# Fitting a minibinder to an arylesterase

The surface covered here belongs to an arylesterase from Desulfovibrionaceae. It is built from loops and short stretches of helix, and mixes hydrophobic patches with acidic side chains and exposed backbone. The binder, 65 residues long, meets it with helices 1, 3 and 4.

Target sequence: MNRLKTILALGDSLTEGYGLPTEASFPAVLQRLLRQRGHNVSIINQGLSGDTAWGGLKRLERYLATRPRPDAVIVELGANDAIQLTDPWEVEATLDSLLQRLAEEEIPALLAGMRPLVPADEEYVRAFEGLFPKLVERFDPVFYPFFLEGVLGKPALNLEDGIHPNAEGMTRIAQNILPSVETLLGRIR

Starting binder: RRLTRAERRRRLFELLEEPAEEYPDEARDIGFAEDRPGGFGRFFDWLAFHHPETFRELLAALAAA

This is the structural model for those sequences.
């Protein structure tokens, strides 16, 4: 129980903490909350502003080829794909390949769902949001349905752009996802 | 009348093109281009952080389309 466990936080600007001090980023806040609950963990920030599902897959492949194997991965991608209205089928196929790669390495995953953060037609929104349950059915990752749950749309919890969380918003996100991350930790061998 | 998916994608690019022309060194350093998804998303984030009023106007214009 004393062994340090490493979690790779793979994502975009929402994981990176773009525009925030490092200590206020989602990985940093999550790490502190988990340690306060007695977990010996290190959360590795692999967020990258602007990254898509495809970019995330390529970064994961390079990470696994060049760095020590993480004990688990949190996947937070898709927002930038939806900004560009990338076909939801294409996003699903890419995240499928990503989860398949983690399964081949026997690395447990948490999949954080995403919704389009810019306006899109109802058919697109339904198809995009629907891709995540399909991946859950196939890979049975730990599933957190919407990364920004309880934060999106609340000016007090977001930066001036209205869509990127501020420090308090990141704390709220980390608090909300914490039970799912503890479930993820339980899957680490 | 609501835009089609292709028209909305093109509209977002056009809305980003105006600030990219205003901040050409930043857009170039980021690698902003319609066919480069990473650079597109990075410029989106750059604009949101550095020019949030312009960014909010961009989102409002997109929603109105």
């Amino acid at each position: 129980m004393n062994r340090l466990k490493t979690i790779l936080a793979l994502g975009d600007s929402l994981t990176e903490g773009y525009g925030l001090p490092t200590e206020a980023s989602f990985p940093a806040v999550l790490q502190r909350l988990l340690r306060q609950r007695g977990h010996n963990v290190s959360i590795i920030n692999q967020g990258l502003s602007g990254d898509t599902a495809w970019g995330g897959l390529k970064r994961l492949e390079r990470y696994l080829a060049t760095r020590p194997r993480p004990d688990a991965v949190i996947v937070e991608l898709g927002a930038n794909d939806a900004i560009q209205l990338t076909d939801p089928w294409e996003v699903e196929a890419t995240l499928d390949s990503l989860l398949q790669r983690l399964a081949e390495e026997e690395i447990p995953a948490l999949l954080a769902g995403m919704r389009p953060l810019v306006p899109a037609d109802e058919e697109y929104v339904r198809a995009f949001e629907g891709l995540f349950p399909k991946l859950v059915e196939r890979f049975d990752p730990v599933f957190y349905p919407f990364f920004l749950e309880g934060v999106l749309g609340k000016p007090a919890l977001n930066l001036e752009d209205g869509i990127h969380p501020n420090a308090e918003g990141m704390t709220r996100i980390a608090q909300n996802i914490l039970p799912s991350v503890e479930t993820l930790l339980g899957r680490i061998r | 009348r609501r835009l089609t998916r292709a028209e909305r994608r093109r509209r977002l690019f056009e809305l980003l093109e105006e600030p990219a022309e205003e901040y050409p060194d930043e857009a170039r350093d980021i690698g902003f281009a319609e066919d480069r998804p990473g650079g597109f998303g990075r410029f989106f984030d750059w604009l949101a952080f550095h020019h949030p009023e312009t960014f909010r106007e961009l989102l409002a214009a997109l929603a109105a389309a």

Nothing here was measured: all structures and changes in binding come from computation. Each design is built from, and compared with, the best so far, called the working design. Mutated residues always belong to the binder.

## Design 1

Problem: Binder Phe55, in helix 4, packs against target Asp161 and Ile163. What does arginine do in its place?

Solution: Predicted affinity falls sharply, and no reliable binding pose emerges. Although arginine could pair with an aspartate, this spot probably needs the hydrophobic ring against Ile163. The starting binder remains the working design.

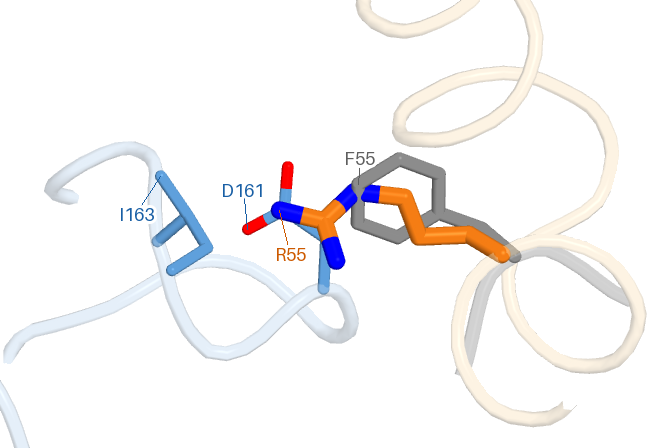
Arginine in place of Phe55 near target Asp161 and Ile163, with the old side chain gray, the new one orange and target residues blue. These views use one predicted model apiece and draw its polar contacts as dashes; some don't hold up in repeat predictions, and the text doesn't count them.

## Design 2

Problem: Gly38, in helix 3, only grazes target Gly50. What follows from glutamine here?

Solution: The mutation is predicted to boost binding and joins the working design. Gln38 hydrogen-bonds to the backbone of target Ser49, and binder Arg42 gains a salt bridge to target Glu16. A side chain apparently reaches surface that glycine leaves unused.

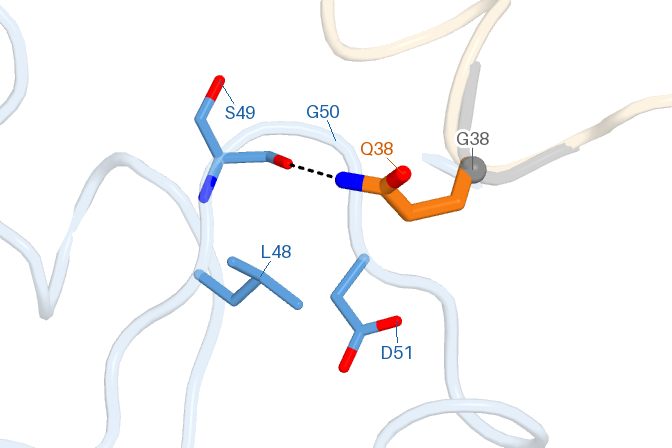
Glutamine in place of Gly38, beside target Leu48, Ser49, Gly50 and Asp51.

## Design 3

Problem: Arg5 pairs with target Asp121 and leans on Tyr124, while binder Ala48 touches target Asp161 and binder Leu62 touches target Val118. How do methionines in place of Arg5 and Leu62 fare, with leucine in place of Ala48?

Solution: The set is computed to be strongly unfavorable, leaves no dependable pose and is dropped. Lost charge at 5 or crowding at 48 could be responsible, but the effects cannot be separated.

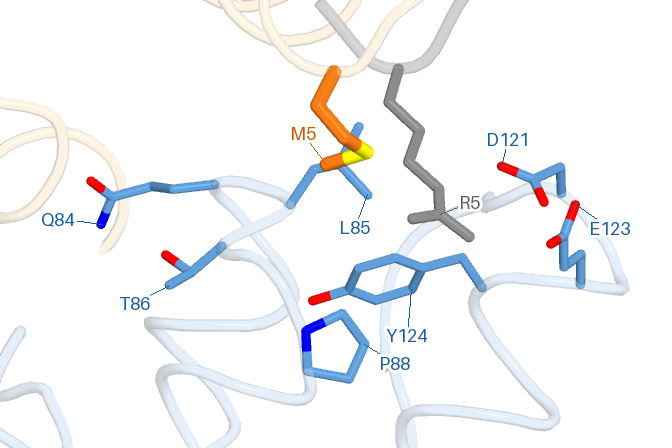
Methionine in place of Arg5, near target Leu85, Asp121 and Tyr124.

## Design 4

Problem: Arg9, in helix 1, rests on target Gln84 and hydrogen-bonds to its side chain and backbone. What happens with threonine?

Solution: Predicted affinity falls, so arginine stays. Thr9 makes no lasting target contact, and binder Gln38 loses its hydrogen bond. Threonine is probably too short to reach Gln84.

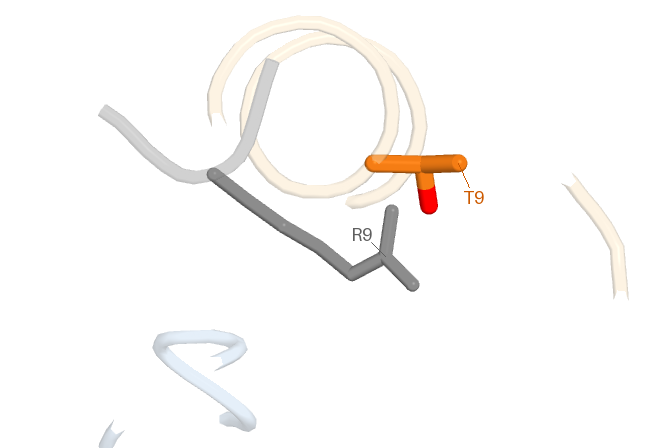
Threonine in place of Arg9, with no target residue close enough to draw.

## Design 5

Problem: Leu12, in helix 1, packs against target Ile83. How does its isomer isoleucine compare?

Solution: Predicted affinity holds about level, and leucine is kept. Ile12 moves to target Leu85 while binder Phe40 takes up Ile83, so one hydrophobic arrangement seems to replace another. Binder Gln38 switches its hydrogen bond to target Asp51.

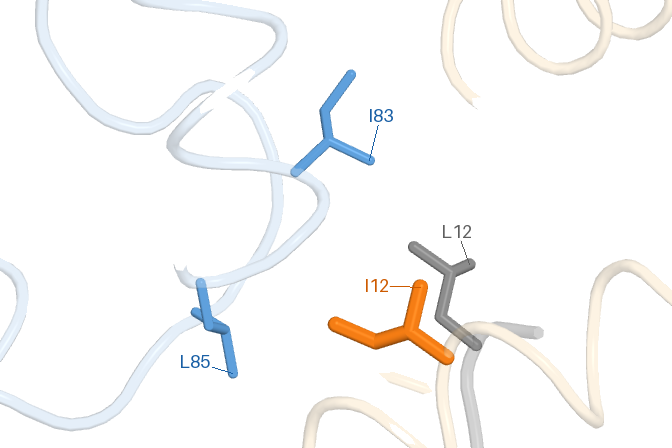
Isoleucine in place of Leu12, beside target Ile83 and Leu85.

## Design 6

Problem: Gln38 hydrogen-bonds to the backbone of target Ser49. What does isoleucine do in its place?

Solution: The mutation is computed to be roughly neutral and is not adopted. Ile38 lies against target Leu48, Gly50 and Asp51. This packing may offset losing both the hydrogen bond and binder Arg42's salt bridge.

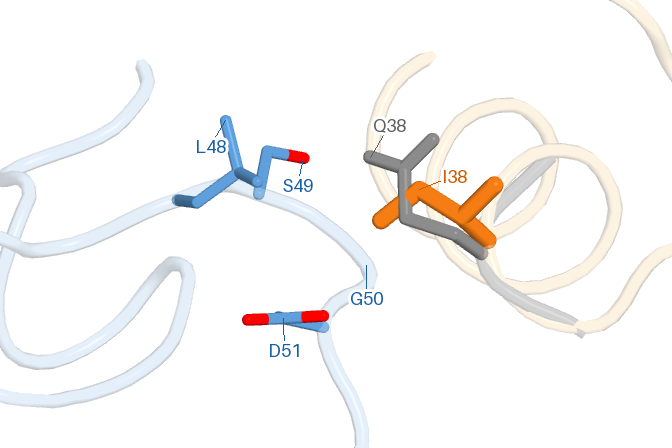
Isoleucine in place of Gln38, along target Leu48 through Asp51.

## Design 7

Problem: Binder Arg9, Pro52 and Ala63 contact target Gln84, Glu160 and Pro119, respectively. What comes of tyrosine in place of Arg9, lysine in place of Pro52 and tryptophan in place of Ala63?

Solution: Together they are predicted to diminish binding greatly and are discarded. No trustworthy pose remains. Losing Arg9 probably contributes, given Design 4, though the other mutations may too.

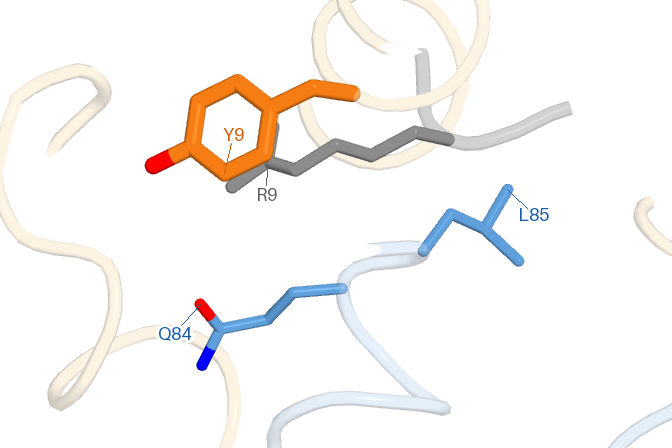
Tyrosine in place of Arg9, near target Gln84 and Leu85.

## Design 8

Problem: Trp46, in helix 3, just brushes target Tyr18. What is the effect of phenylalanine?

Solution: Predicted affinity falls steeply, so tryptophan stays. Phe46 brushes Tyr18 too, and the small shifts elsewhere do not explain the loss. The larger ring may support the binder's own fold.

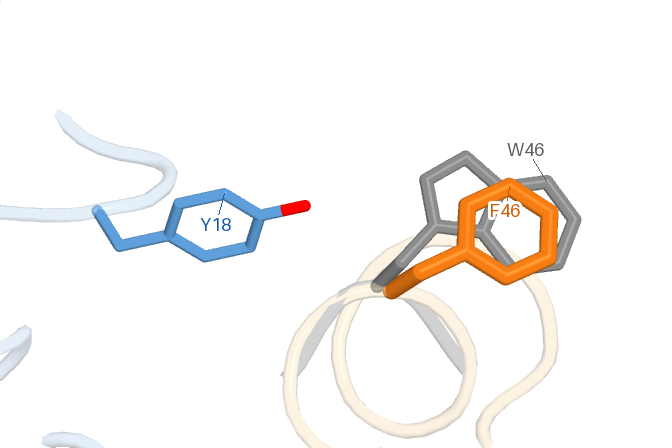
Phenylalanine in place of Trp46, beside target Tyr18.

## Design 9

Problem: Leu12 packs on target Ile83, the backbone of binder Pro37 bonds to target Gln84, and binder Gly41 skims target Gly50, Asn80 and Gln84. What about threonine in place of Leu12, glutamate in place of Pro37 and alanine in place of Gly41?

Solution: This combination is computed to be highly unfavorable and is set aside. Thr12 scarcely reaches Ile83, Glu37 keeps the backbone bond, and Ala41 presses on Gly50 and Asn80. Binder Gln38 and Arg42 both leave target Ser49, perhaps because the added methyl displaces helix 3.

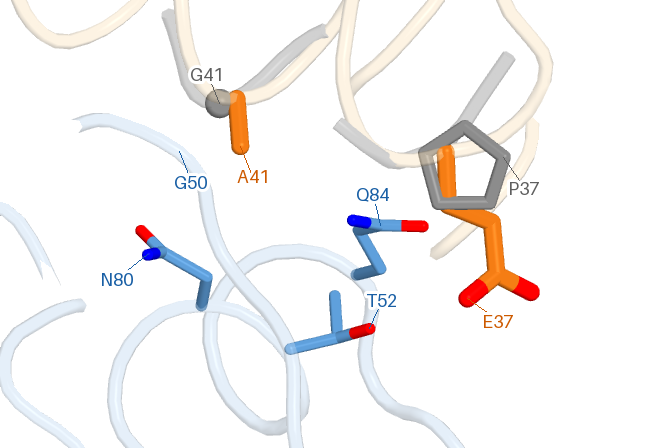
Alanine in place of Gly41 and glutamate in place of Pro37, near target Gly50, Thr52, Asn80 and Gln84.

## Design 10

Problem: Arg11 has no regular target contact, Gln38 bonds to target Ser49, and binder Phe49 covers target Tyr18, Gly19 and Leu159. What results from leucine in place of Arg11, arginine in place of Gln38 and valine in place of Phe49?

Solution: Predicted affinity rises, and all three enter the working design. Arg38 packs on target Leu48 and forms a salt bridge with Asp51, despite the like charge of target Arg59 nearby. Val49 sits against target Tyr18 and His164, binder Phe44 gains target Ile163, and Leu11 stays off the interface. The new salt bridge plausibly helps, but no mutation can be credited alone.

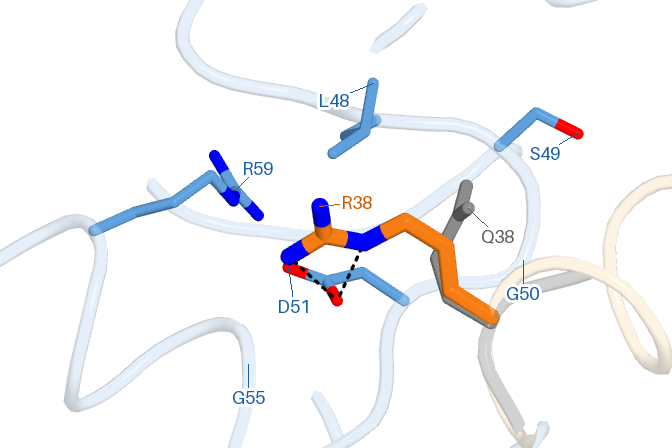
Arginine in place of Gln38, with target Leu48, Asp51 and Arg59 among its neighbors.

## Design 11

Problem: Binder Leu59, in helix 4, packs against target Val118, while His51 and Thr54 have no consistent target partner. How do glutamate in place of His51, alanine in place of Thr54 and methionine in place of Leu59 perform?

Solution: They are predicted to diminish binding severely, with no credible pose, and none is kept. Either a poorer fit at Val118 or a disturbed binder fold could be the cause.

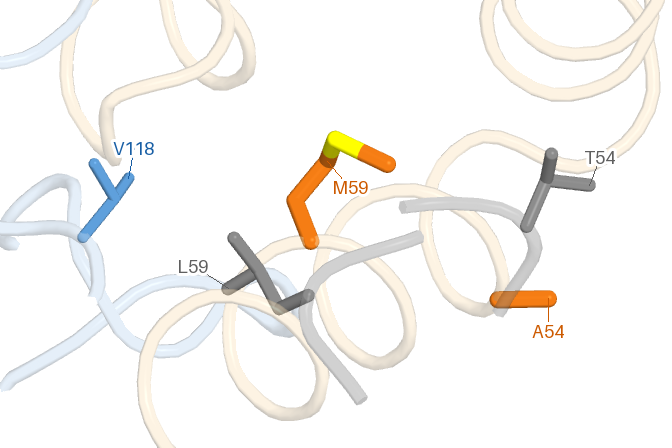
Methionine in place of Leu59 and alanine in place of Thr54, with target Val118.

## Design 12

Problem: Pro37's backbone bonds to target Gln84, Arg56 bonds to the backbone of target Glu160, and Leu59 meets target Val118. What happens with alanine in place of Pro37, lysine in place of Arg56 and tyrosine in place of Leu59?

Solution: Predicted affinity falls a long way, and the working design stands. The pose becomes uncertain. Tyrosine may be too bulky beside Val118, or proline's rigidity may be missed.

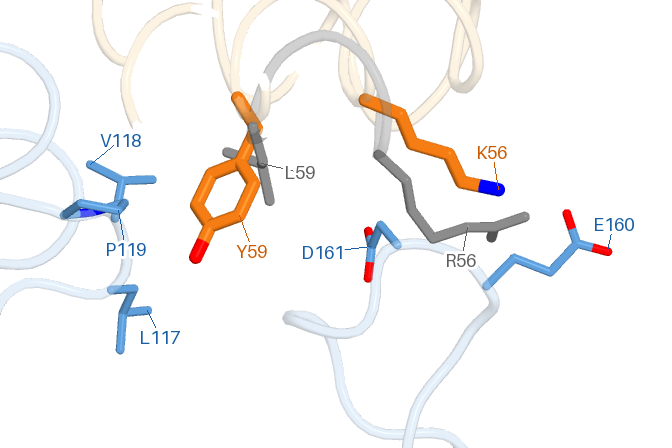
Tyrosine in place of Leu59 and lysine in place of Arg56, near target Val118, Pro119, Glu160 and Asp161.

## Design 13

Problem: Arg5 engages target Asp121 and Tyr124, Leu12 meets target Ile83, and Ala63 grazes target Pro119. What do lysines in place of Arg5 and Leu12 do, together with histidine in place of Ala63?

Solution: The trio is computed to be very unfavorable and is rejected. The binder shifts, Lys5 and His63 find no stable partners, and Lys12 bonds to target Gln84. A charge at 12 may suit the hydrophobic Ile83 patch poorly, though it is not tested alone.

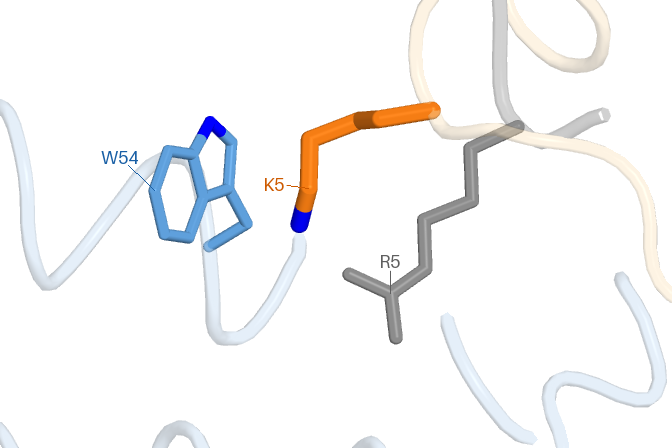
Lysine in place of Arg5, with target Trp54.

## Design 14

Problem: Arg56, in helix 4, donates a hydrogen bond to the backbone of target Glu160. What does lysine alone do here?

Solution: Predicted affinity is essentially unchanged, and arginine is retained. Lys56 makes the same bond, so either long donor seems adequate. The loss in Design 12 therefore probably involves its other mutations.

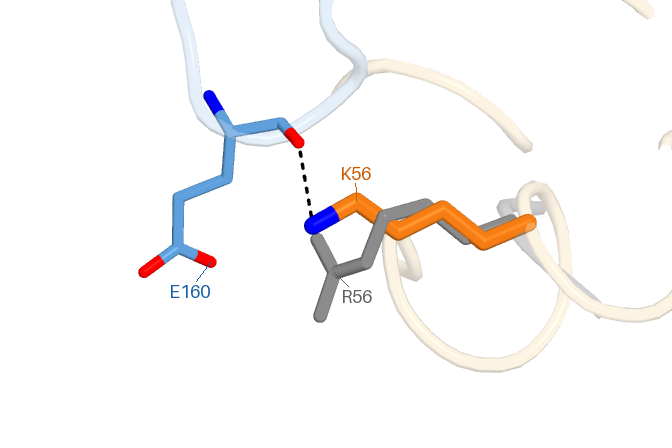
Lysine in place of Arg56, beside target Glu160.

## Design 15

Problem: Leu58, in helix 4, has no persistent target contact. What follows from phenylalanine in its place?

Solution: The mutation is predicted to diminish binding and is left out. Phe58 also stays off the target, yet binder Arg5 loses its salt bridge to target Asp121. The ring may alter how the binder's helices pack.

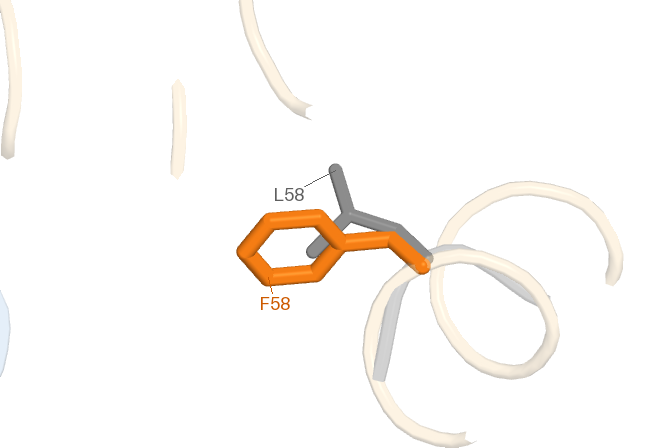
Phenylalanine in place of Leu58, with no target residue within drawing range.

## Design 16

Problem: Leu12 still rests on target Ile83. How does isoleucine fare now that the binder carries Leu11, Arg38 and Val49?

Solution: Again the computed effect is about neutral, and leucine stays. Ile12 turns to target Leu85 and binder Phe40 covers Ile83, suggesting the same even exchange. Binder Leu62 slips off target Val118.

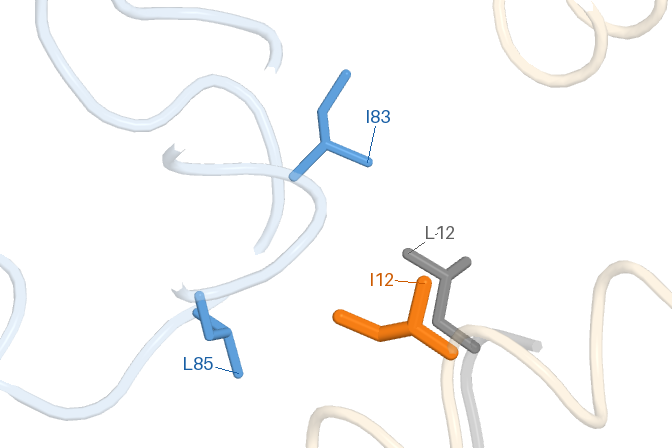
Isoleucine in place of Leu12, near target Ile83 and Leu85.

## Design 17

Problem: Phe40 packs on target Gln84, His50 lightly touches target Tyr18, and loop residue Tyr23 lies off the interface. What comes of phenylalanine in place of Tyr23, tyrosine in place of Phe40 and aspartate in place of His50?

Solution: Predicted affinity falls markedly, so none carries forward. Tyr40 still meets Gln84, while Phe23 and Asp50 hold no target contacts. Binder Arg5 loses its salt bridge and Phe44 leaves target Ile163, hinting at an indirect disturbance of unclear origin.

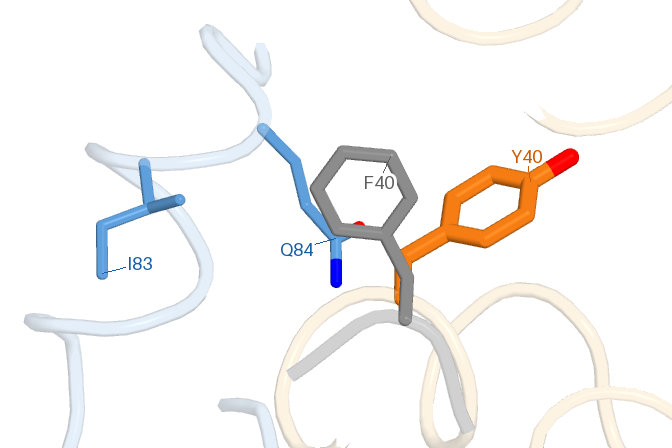
Tyrosine in place of Phe40, beside target Ile83 and Gln84.

## Design 18

Problem: Arg9 bonds to the backbone of target Gln84, while Leu12 and Leu62 pack on target Ile83 and Val118. What results from methionine in place of Arg9 and phenylalanines in place of both leucines?

Solution: These mutations are computed to be strongly unfavorable and are not kept. Met9 touches Gln84 without the hydrogen bond, Phe12 stays on Ile83, and Phe62 spans target Val118 and Pro119. Binder Arg5 loses its salt bridge. The extra packing apparently cannot repay the lost polar contacts.

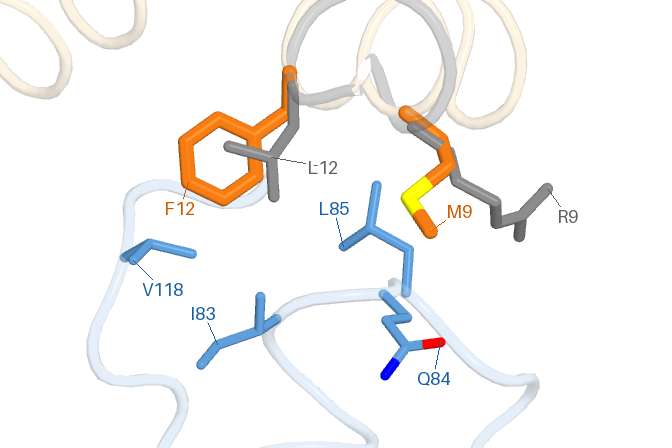
Methionine in place of Arg9 and phenylalanine in place of Leu12, near target Ile83, Gln84, Leu85 and Val118.

## The resulting binder

Design 10 is the best overall. It differs from the start by Leu11, Arg38 and Val49, and has a confidently modelled interface and much higher predicted affinity.

Final sequence: RRLTRAERRRLLFELLEEPAEEYPDEARDIGFAEDRPRGFGRFFDWLAVHHPETFRELLAALAAA

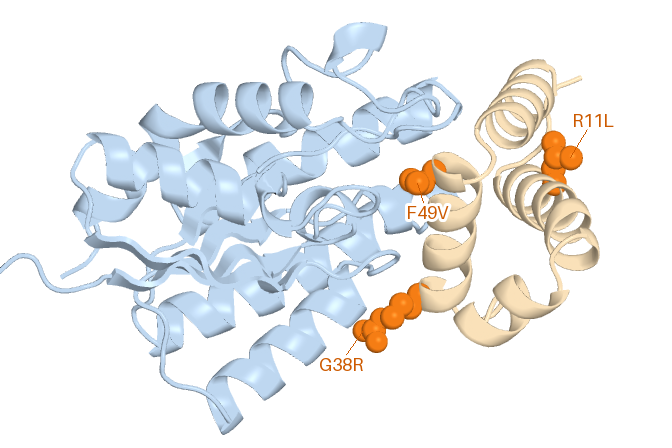
The final complex, with the target pale blue, the binder pale orange and side chains that differ from the start as orange spheres.

## What this target wants

The predictions favor a hydrophobic center: binder Phe44 and Phe55 against target Ile163, Leu59 and Leu62 against target Val118, and leucine or isoleucine at 12 against target Ile83 or Leu85. Binder Asp45 hydrogen-bonds to target Ser13, Ser49, Gly50 and His164 and looks central, although it is never mutated.

Around this center, they favor long polar side chains: Arg5 for target Asp121, Arg9 for target Gln84, and arginine or lysine at 56 for the backbone of target Glu160. Position 38 does better with a side chain reaching the target's Leu48 to Asp51 loop, and the best design puts arginine there, together with Leu11 and Val49.

The predictions argue against arginine at 55, a short residue at 9, and phenylalanine in place of Trp46 or Leu58, even though those two have little or no target contact. Changes at 5, 37 and 59 appear only in unfavorable combinations, so they call for caution, with their individual costs unknown.